Researcher: The target is a DNA-binding transcriptional regulator with an XRE-family HTH domain, from Actinomycetes.

Target sequence: MPAPTPDLRALGVEVAHQRKERGWSIDRLAEATGVHRKTIIEIEAGRVAARISTLHGIAHALGVPLPDLVAPVCARHPKAVGRPTPLVEK

Starting antibody Fv: VH: QVQLQQSGPRLVRPSQTLSLTCAISGDSITRINMAWSWIRQSPSRGLEWLGRTEYFGSWHNDYAVSVKSRITVNPDTSRNQFTLQLNSVTPEDTALYYCARLPLSYKPSARHYWGQGTLVTVSS VL: QSALTQPASVSGSPGQSITISCTGTSSNIGKSKHITWYQQHPDKAPKVLLYYRNKRPSGVSSRFSGSKSGNTASLTISGLQAEDQADYHCSSFSPEGEVVFGGGTKLTVL

The predicted pose of the binder on its target:
């Protein structure tokens, strides 16, 4: 069965938000991840579906868990699609 | 373990440059996702972030808008320390100055460490 | 004129639970992942209680917990003890990458 379409614009907004919270330019994020500047622009605009490996590299560079970075892709899904509870340190 | 040891003068004259040093032991200043930061505290302003330097392949600095025209934070990898320079000080810069390692990561190993604090008085 | 708003003071009796609020905007609290809570005793540097919204470092009592609803982050202290009497600060990032602090809350244990 086809899954709901991921919200790539919401993902792009989250990537930009996390980058700006670090005080980073697009060029700085590209340098830190090895991803071309153009690709970062397209991701933040929601115009490309980035590979999981690319998003993982972005999450690592920004210091956030990959689930937190990508959670917005399901924002238009039923509310039962929630964040993992294991954000509490054990 | 990780310790941040501050040094520098406690009295600075108006219009001069305030210079403080933070020496790091138990960690490397090039550890990624760590913000090597300066924060000050006064009764009237509370805690106030001044700026940071961080390393991720290269050095990147961010400064609070309120002091951006006057501040420099310099890393020194050979001595494993970082400095604050605040130019053209006035009595309003009188505060308790802290250096700190403030993590930029969610990971449990990303611990916060603060220096002992240095009370700097700007007065004639 | 703090970017984040905290009550100036709160009080409670030993054994009670209390909550300290930290209110900001959508960008610096609502959407932020990097909310940090500090405890500061007199003449001491701040000590982290919670980071990354609600994560507790090893060595910090489980009596301290964090939550967020809308643009308000909250620190809850359960089983209040005399040594909890201190100043409490919240912090987050601005949308431009600055660290912003609340004005601080003085907790009195009655």
């Amino acid at each position: 069965m086809p899954a709901p379409t991921p919200d790539l614009r919401a993902l792009g907004v989250e990537v930009a938000h996390q980058r700006k919270e670090r005080g980073w330019s697009i060029d700085r994020l590209a340098e830190a991840t090895g991803v071309h500047r153009k690709t970062i622009i397209e991701i933040e605009a929601g115009r490309v579906a980035a590979r999981i490996s690319t998003l993982h590299g972005i999450a690592h560079a920004l210091g956030v868990p990959l689930p937190d970075l990508v959670a917005p892709v399901c924002a238009r899904h039923p509310k039962a699609v929630g964040r993992p509870t294991p954000l509490v340190e054990k | 373990q990780v310790q941040l040891q501050q040094s520098g003068p406690r009295l600075v004259r108006p219009s001069q440059t305030l210079s403080l040093t933070c020496a790091i032991s138990g960690d490397s200043i090039t550890r990624i996702n760590m913000a090597w930061s300066w924060i000050r505290q006064s009764p009237s302003r509370g805690l106030e972030w001044l700026g940071r330097t961080e390393y991720f392949g290269s050095w990147h600095n961010d400064y609070a808008v309120s002091v951006k025209s006057r501040i420099t934070v310099n890393p020194d990898t050979s001595r494993n320390q970082f400095t604050l320079q605040l130019n053209s000080v006035t009595p309003e810069d009188t505060a308790l100055y802290y250096c700190a390692r403030l993590p930029l990561s969610y990971k449990p190993s990303a611990r916060h460490y603060w220096g002992q604090g240095t009370l700097v008085t700007v007065s004639s | 004129q703090s970017a984040l708003t905290q009550p100036a003071s709160v009080s409670g009796s030993p054994g009670q639970s209390i909550t300290i609020s930290c209110t900001g905007t959508s960008s610096n609290i609502g959407k932020s992942k990097h909310i940090t809570w500090y405890q500061q005793h007199p003449d001491k540097a701040p000590k982290v209680l919670l980071y990354y919204r609600n994560k507790r470092p090893s060595g910090v009592s489980s009596r301290f917990s964090g939550s967020k609803s809308g643009n308000t982050a909250s620190l809850t202290i359960s089983g209040l003890q005399a040594e909890d009497q201190a100043d409490y600060h919240c912090s987050s990032f601005s949308p431009e990458g600055e660290v912003v602090f609340g004005g601080g809350t003085k907790l009195t244990v009655l």

Modeller: Every structure and binding effect here is computed rather than measured.

Researcher: Take H: and L: as the heavy and light chains and unprefixed residues as the target's, each chain numbered sequentially. What does H:Y106→F do in CDR-H3?

Modeller: Predicted binding stays about the same, so the starting design stands. Both rings rest against V64 and P65, and both residues make a backbone hydrogen bond with G63. The hydroxyl appears dispensable.

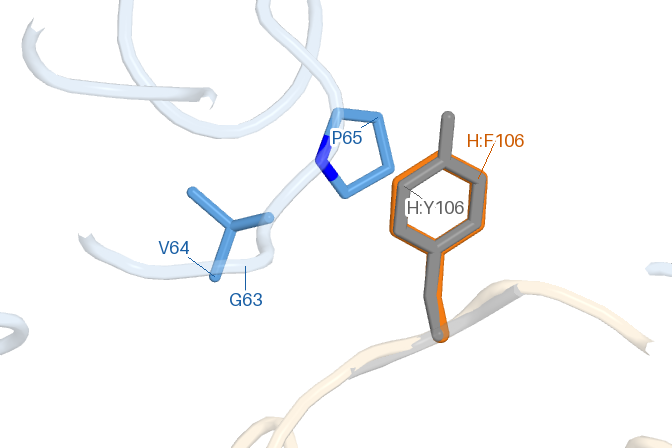
H:Y106→F beside G63, V64 and P65, with the old side chain gray, the new one orange and target residues blue. These views use one predicted model apiece and draw its polar contacts as dashes; the text goes by what most predictions agree on, which may be fewer bonds.

Researcher: What about L:G97→Q in CDR-L3?

Modeller: That brings a large predicted loss. The glycine makes a backbone-to-backbone hydrogen bond with K20, whereas the glutamine variant cannot be placed reliably on the target. This close approach may depend on glycine's small size or flexibility.

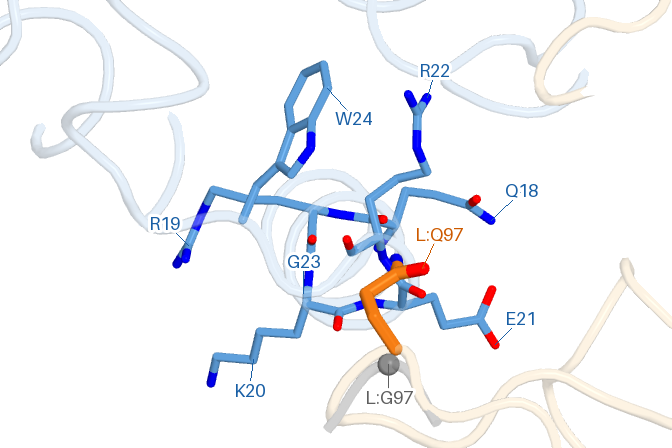
L:G97→Q laid onto the earlier pose, near K20, E21 and G23.

Researcher: And H:H60→N in CDR-H2?

Modeller: Again the predicted loss is large. Histidine hydrogen-bonds to the G23 backbone and lies against W24 and R28. With asparagine the binding arrangement becomes uncertain, perhaps because a small amide cannot replace the ring's surface.

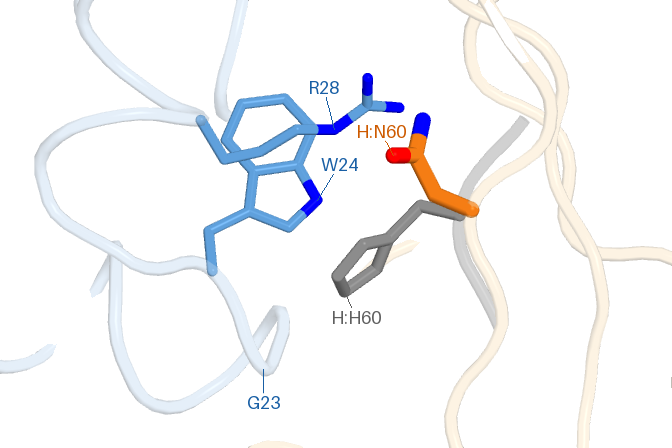
H:H60→N overlaid on the earlier pose, with G23, W24 and R28.

Researcher: How does L:H34→R fare in CDR-L1?

Modeller: It gives a large predicted gain and becomes the best design so far. Histidine only grazes Q18, E21 and V64. Arginine forms a salt bridge with E21, hydrogen-bonds to the L62 backbone and lies against R22. Those contacts seem to outweigh having R22's positive charge nearby.

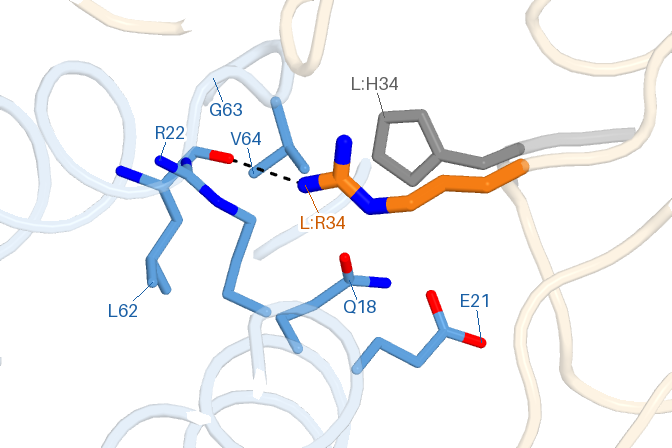
L:H34→R among E21, R22 and L62.

Researcher: Building on that, what comes of H:R52→I/L:S32→Y, in CDR-H2 and CDR-L1?

Modeller: A large predicted loss, with no dependable placement. Beforehand, H:R52 lightly touches E21, R22 and G23, and L:S32 hydrogen-bonds to E21. Tyrosine might crowd that spot, but the effects of the two changes cannot be separated.

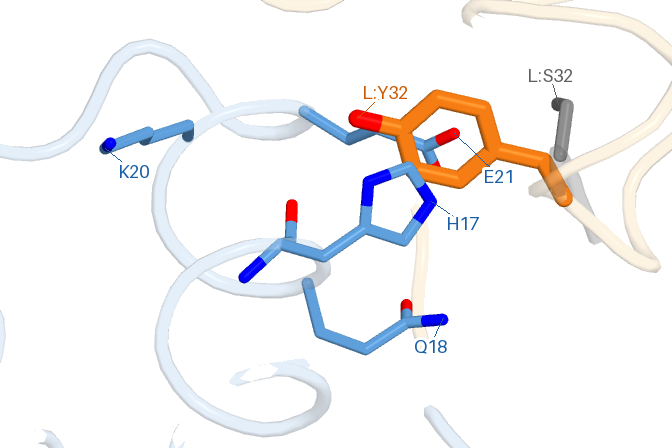
L:S32→Y laid onto the earlier pose, near H17, Q18 and E21.

Researcher: Suppose the change is L:R34→Y?

Modeller: The predicted loss is large, and the complex is no longer modelled with confidence. Tyrosine has no positive charge for E21, and its rigid ring probably cannot follow arginine's path to the L62 backbone.

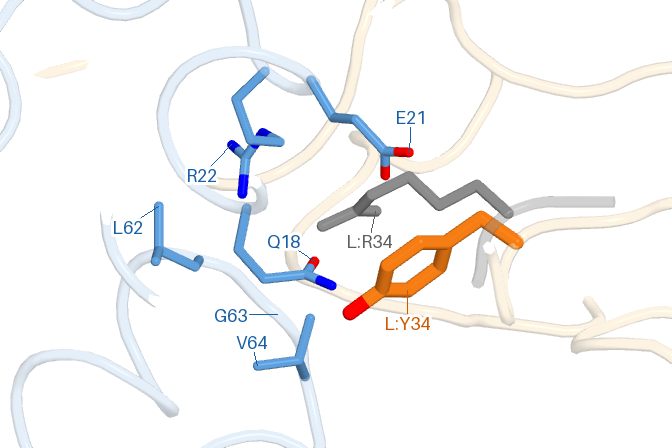
L:R34→Y overlaid on the earlier pose, with E21, R22 and L62.

Researcher: What does H:E54→M do in CDR-H2?

Modeller: It causes a large predicted loss. Glutamate forms a salt bridge with R22 and both touches and hydrogen-bonds to W24. Methionine keeps a similar size but lacks the carboxylate, which likely explains why no trustworthy arrangement emerges.

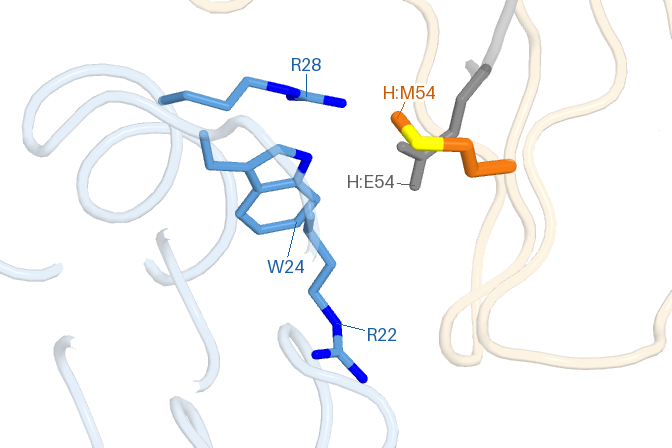
H:E54→M beside R22, W24 and R28.

Researcher: And L:Y51→V/L:R53→H, in the framework and CDR-L2?

Modeller: This round is a predicted loss. Neither residue at L:51 contacts the target steadily, while histidine gives up the L:R53 salt bridge to D68. L:Y52 also loses P65 and D68, and L:K33 loses D68. New contacts from H:S105 to G63 and H:Y106 to Q18 apparently do not compensate.

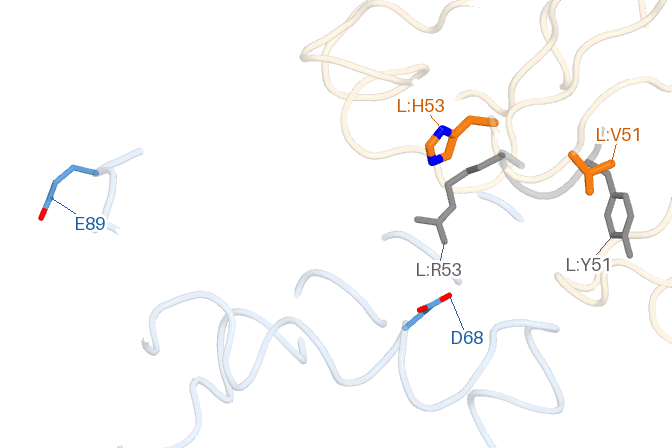
L:Y51→V/L:R53→H with D68 and E89.

Researcher: How about H:L104→Q in CDR-H3?

Modeller: The prediction hardly moves, and leucine stays. Glutamine keeps the contact with R22 and adds a hydrogen bond to it. The cost of taking an amide out of water may cancel that bond's benefit.

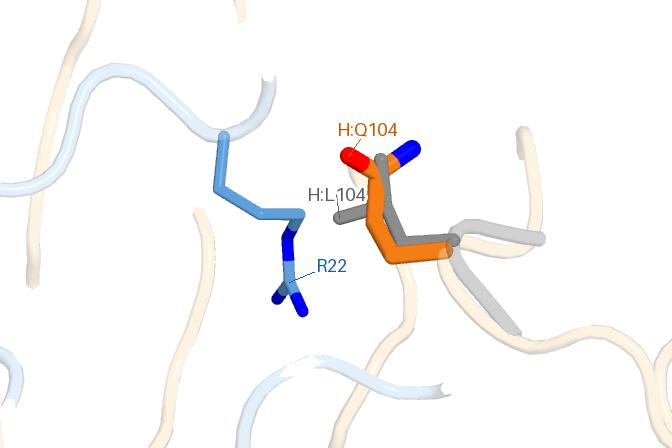
H:L104→Q next to R22.

Researcher: What happens with L:R34→N?

Modeller: A large predicted loss follows. Asparagine hydrogen-bonds to E21, but the salt bridge and the contacts with R22 and L62 disappear. With histidine, tyrosine and asparagine all well behind arginine, this position seems to need reach and positive charge.

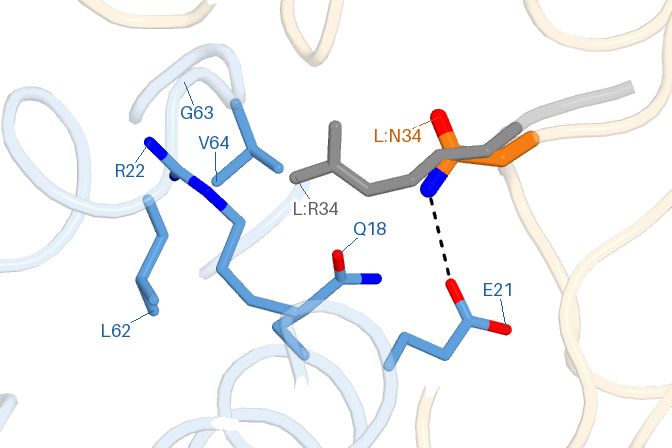
L:R34→N among E21, R22 and L62.

Researcher: And L:S94→K/L:G97→W, both in CDR-L3?

Modeller: Together they produce a large predicted loss. Serine only brushes E21, and lysine finds no steady partner. Tryptophan keeps the backbone bond with K20 and adds contact with G23, so the contacts do not explain the result. It fits a preference for glycine at L:97, though lysine could contribute.

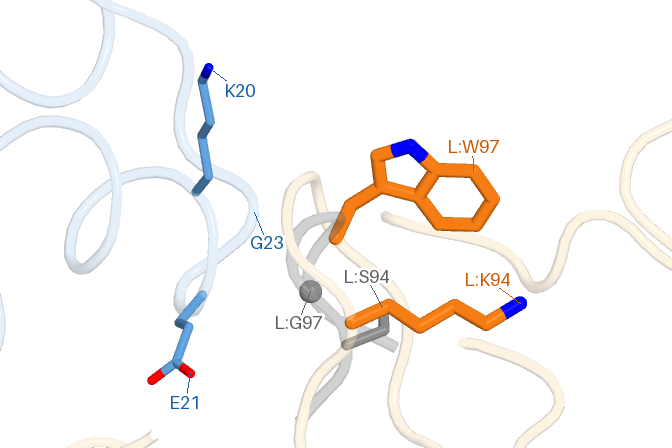
L:S94→K/L:G97→W near K20, E21 and G23.

Researcher: What is the outcome for H:P108→D in CDR-H3?

Modeller: Essentially no predicted difference, so proline remains. Neither residue holds a steady target contact in this design, which may be why the added charge is tolerated.

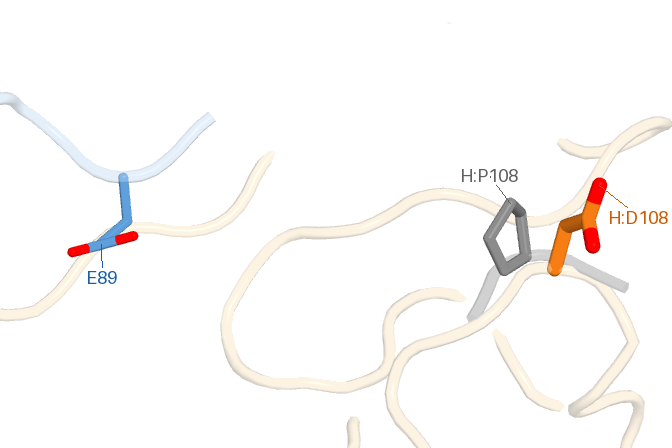
H:P108→D shown with E89.

Researcher: How does H:S58→W/H:S105→Y do, across CDR-H2 and CDR-H3?

Modeller: It shows a large predicted loss and cannot be positioned reliably. H:S58 hydrogen-bonds to R28 and E31, while H:S105 just skims G63. Bulky rings could disrupt those bonds or crowd the target, and either change could be responsible.

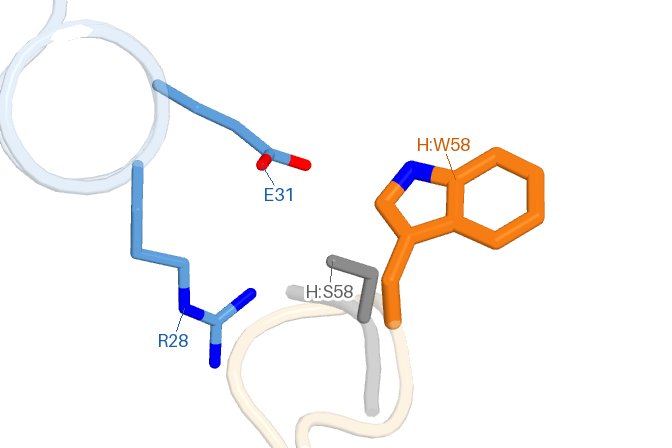
H:S58→W laid onto the earlier pose, beside R28 and E31.

Researcher: And on the light chain, L:S58→N in CDR-L2?

Modeller: Predicted binding is about level, and the change is not kept. Neither serine nor asparagine engages the target consistently.

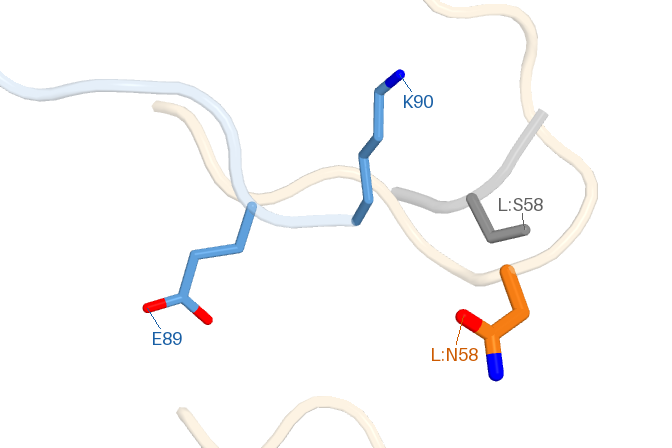
L:S58→N shown with E89 and K90.

Researcher: What about H:S105→R?

Modeller: That is a large predicted loss, leaving the binding arrangement unresolved. Serine's faint contact with G63 seems too little to account for it. More likely there is little room here, which would also fit the round that included tyrosine at this position.

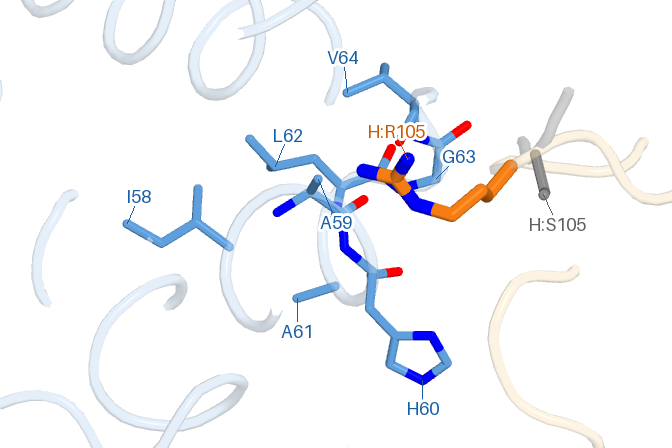
H:S105→R overlaid on the earlier pose, near L62, G63 and V64.

Researcher: What does L:E96→N do in CDR-L3?

Modeller: It yields a predicted gain and joins L:R34 in the best design so far. Both residues only graze K20 and G23, and elsewhere H:F56 loses its backbone hydrogen bond to R28. The contacts do not explain the gain.

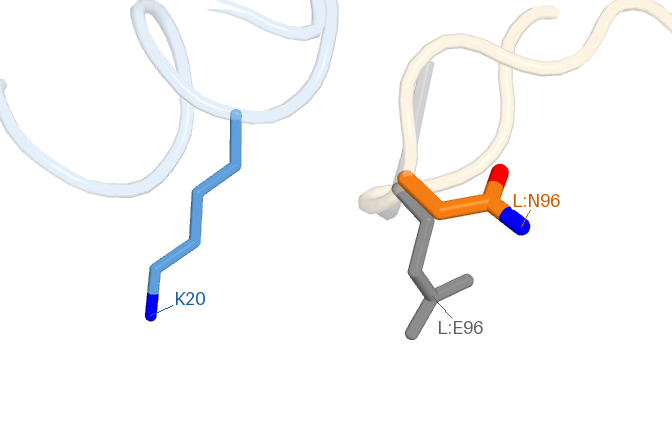
L:E96→N next to K20.

Researcher: From there, how does L:R53→H/L:P95→G fare, in CDR-L2 and CDR-L3?

Modeller: The pair is a predicted gain, and both changes carry forward. Histidine again drops the D68 salt bridge, but now L:K33 switches its own from E14 to D68. Glycine, like proline, only brushes K20 and E21, while L:G97 gains a backbone hydrogen bond with E21 and L:K31 settles against H17. A more flexible CDR-L3 may help, though neither change can be credited alone.

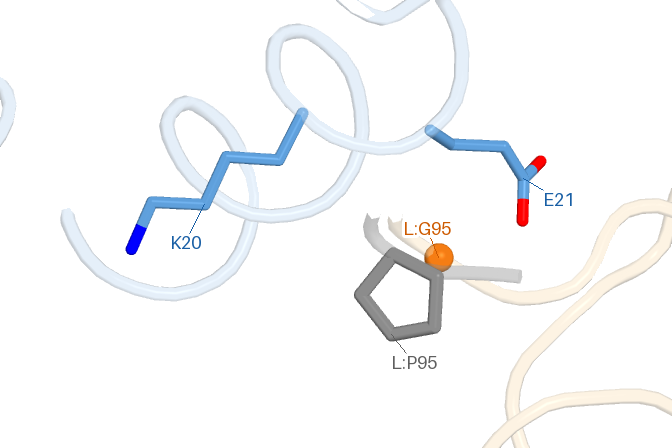
L:P95→G beside K20 and E21.

Researcher: And L:F93→Y in CDR-L3?

Modeller: The prediction is about even, so phenylalanine stays. Either ring rests against E21, and the hydroxyl adds no new contact.

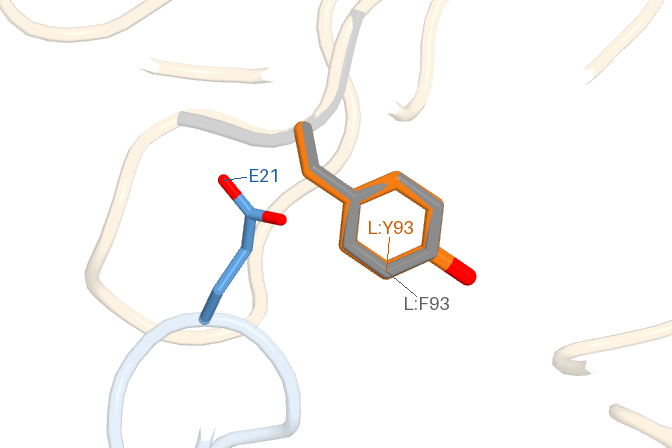
L:F93→Y next to E21.

Researcher: Which design comes out best overall?

Modeller: The one carrying L:H34→R/L:R53→H/L:P95→G/L:E96→N, a large predicted gain over the start with a confidently modelled interface.

Its sequence: VH: QVQLQQSGPRLVRPSQTLSLTCAISGDSITRINMAWSWIRQSPSRGLEWLGRTEYFGSWHNDYAVSVKSRITVNPDTSRNQFTLQLNSVTPEDTALYYCARLPLSYKPSARHYWGQGTLVTVSS VL: QSALTQPASVSGSPGQSITISCTGTSSNIGKSKRITWYQQHPDKAPKVLLYYHNKRPSGVSSRFSGSKSGNTASLTISGLQAEDQADYHCSSFSGNGEVVFGGGTKLTVL

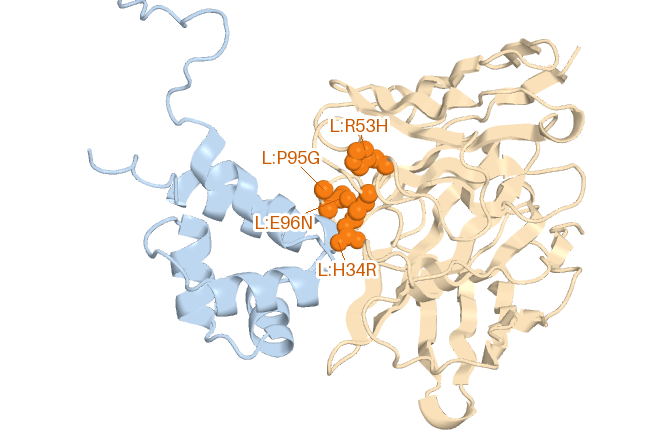
The whole final complex, target pale blue and binder pale orange, with side chains that differ from the start as orange spheres.

Researcher: So what does this target want from a binder?

Modeller: The predictions favor opposite charges facing its neighboring E21 and R22: arginine at L:34 and glutamate at H:54. Around W24 and R28, the best design keeps the rings of H:F56 and H:H60 and the hydrogen bonds of H:S58. An aromatic residue at H:106, tyrosine or phenylalanine, covers V64 and P65, and glycine at L:97 bonds to the backbone of K20 and E21. Both designs with L:H53 lose that position's bridge to D68, and the favored one still holds D68 through L:K33 and L:Y52.

The predictions argue against neutral replacements at L:34 or H:54, shrinking H:H60, and adding bulk at L:G97 or H:S105. Large rings at H:58 and L:32 are also suspect, though that evidence comes only from paired changes.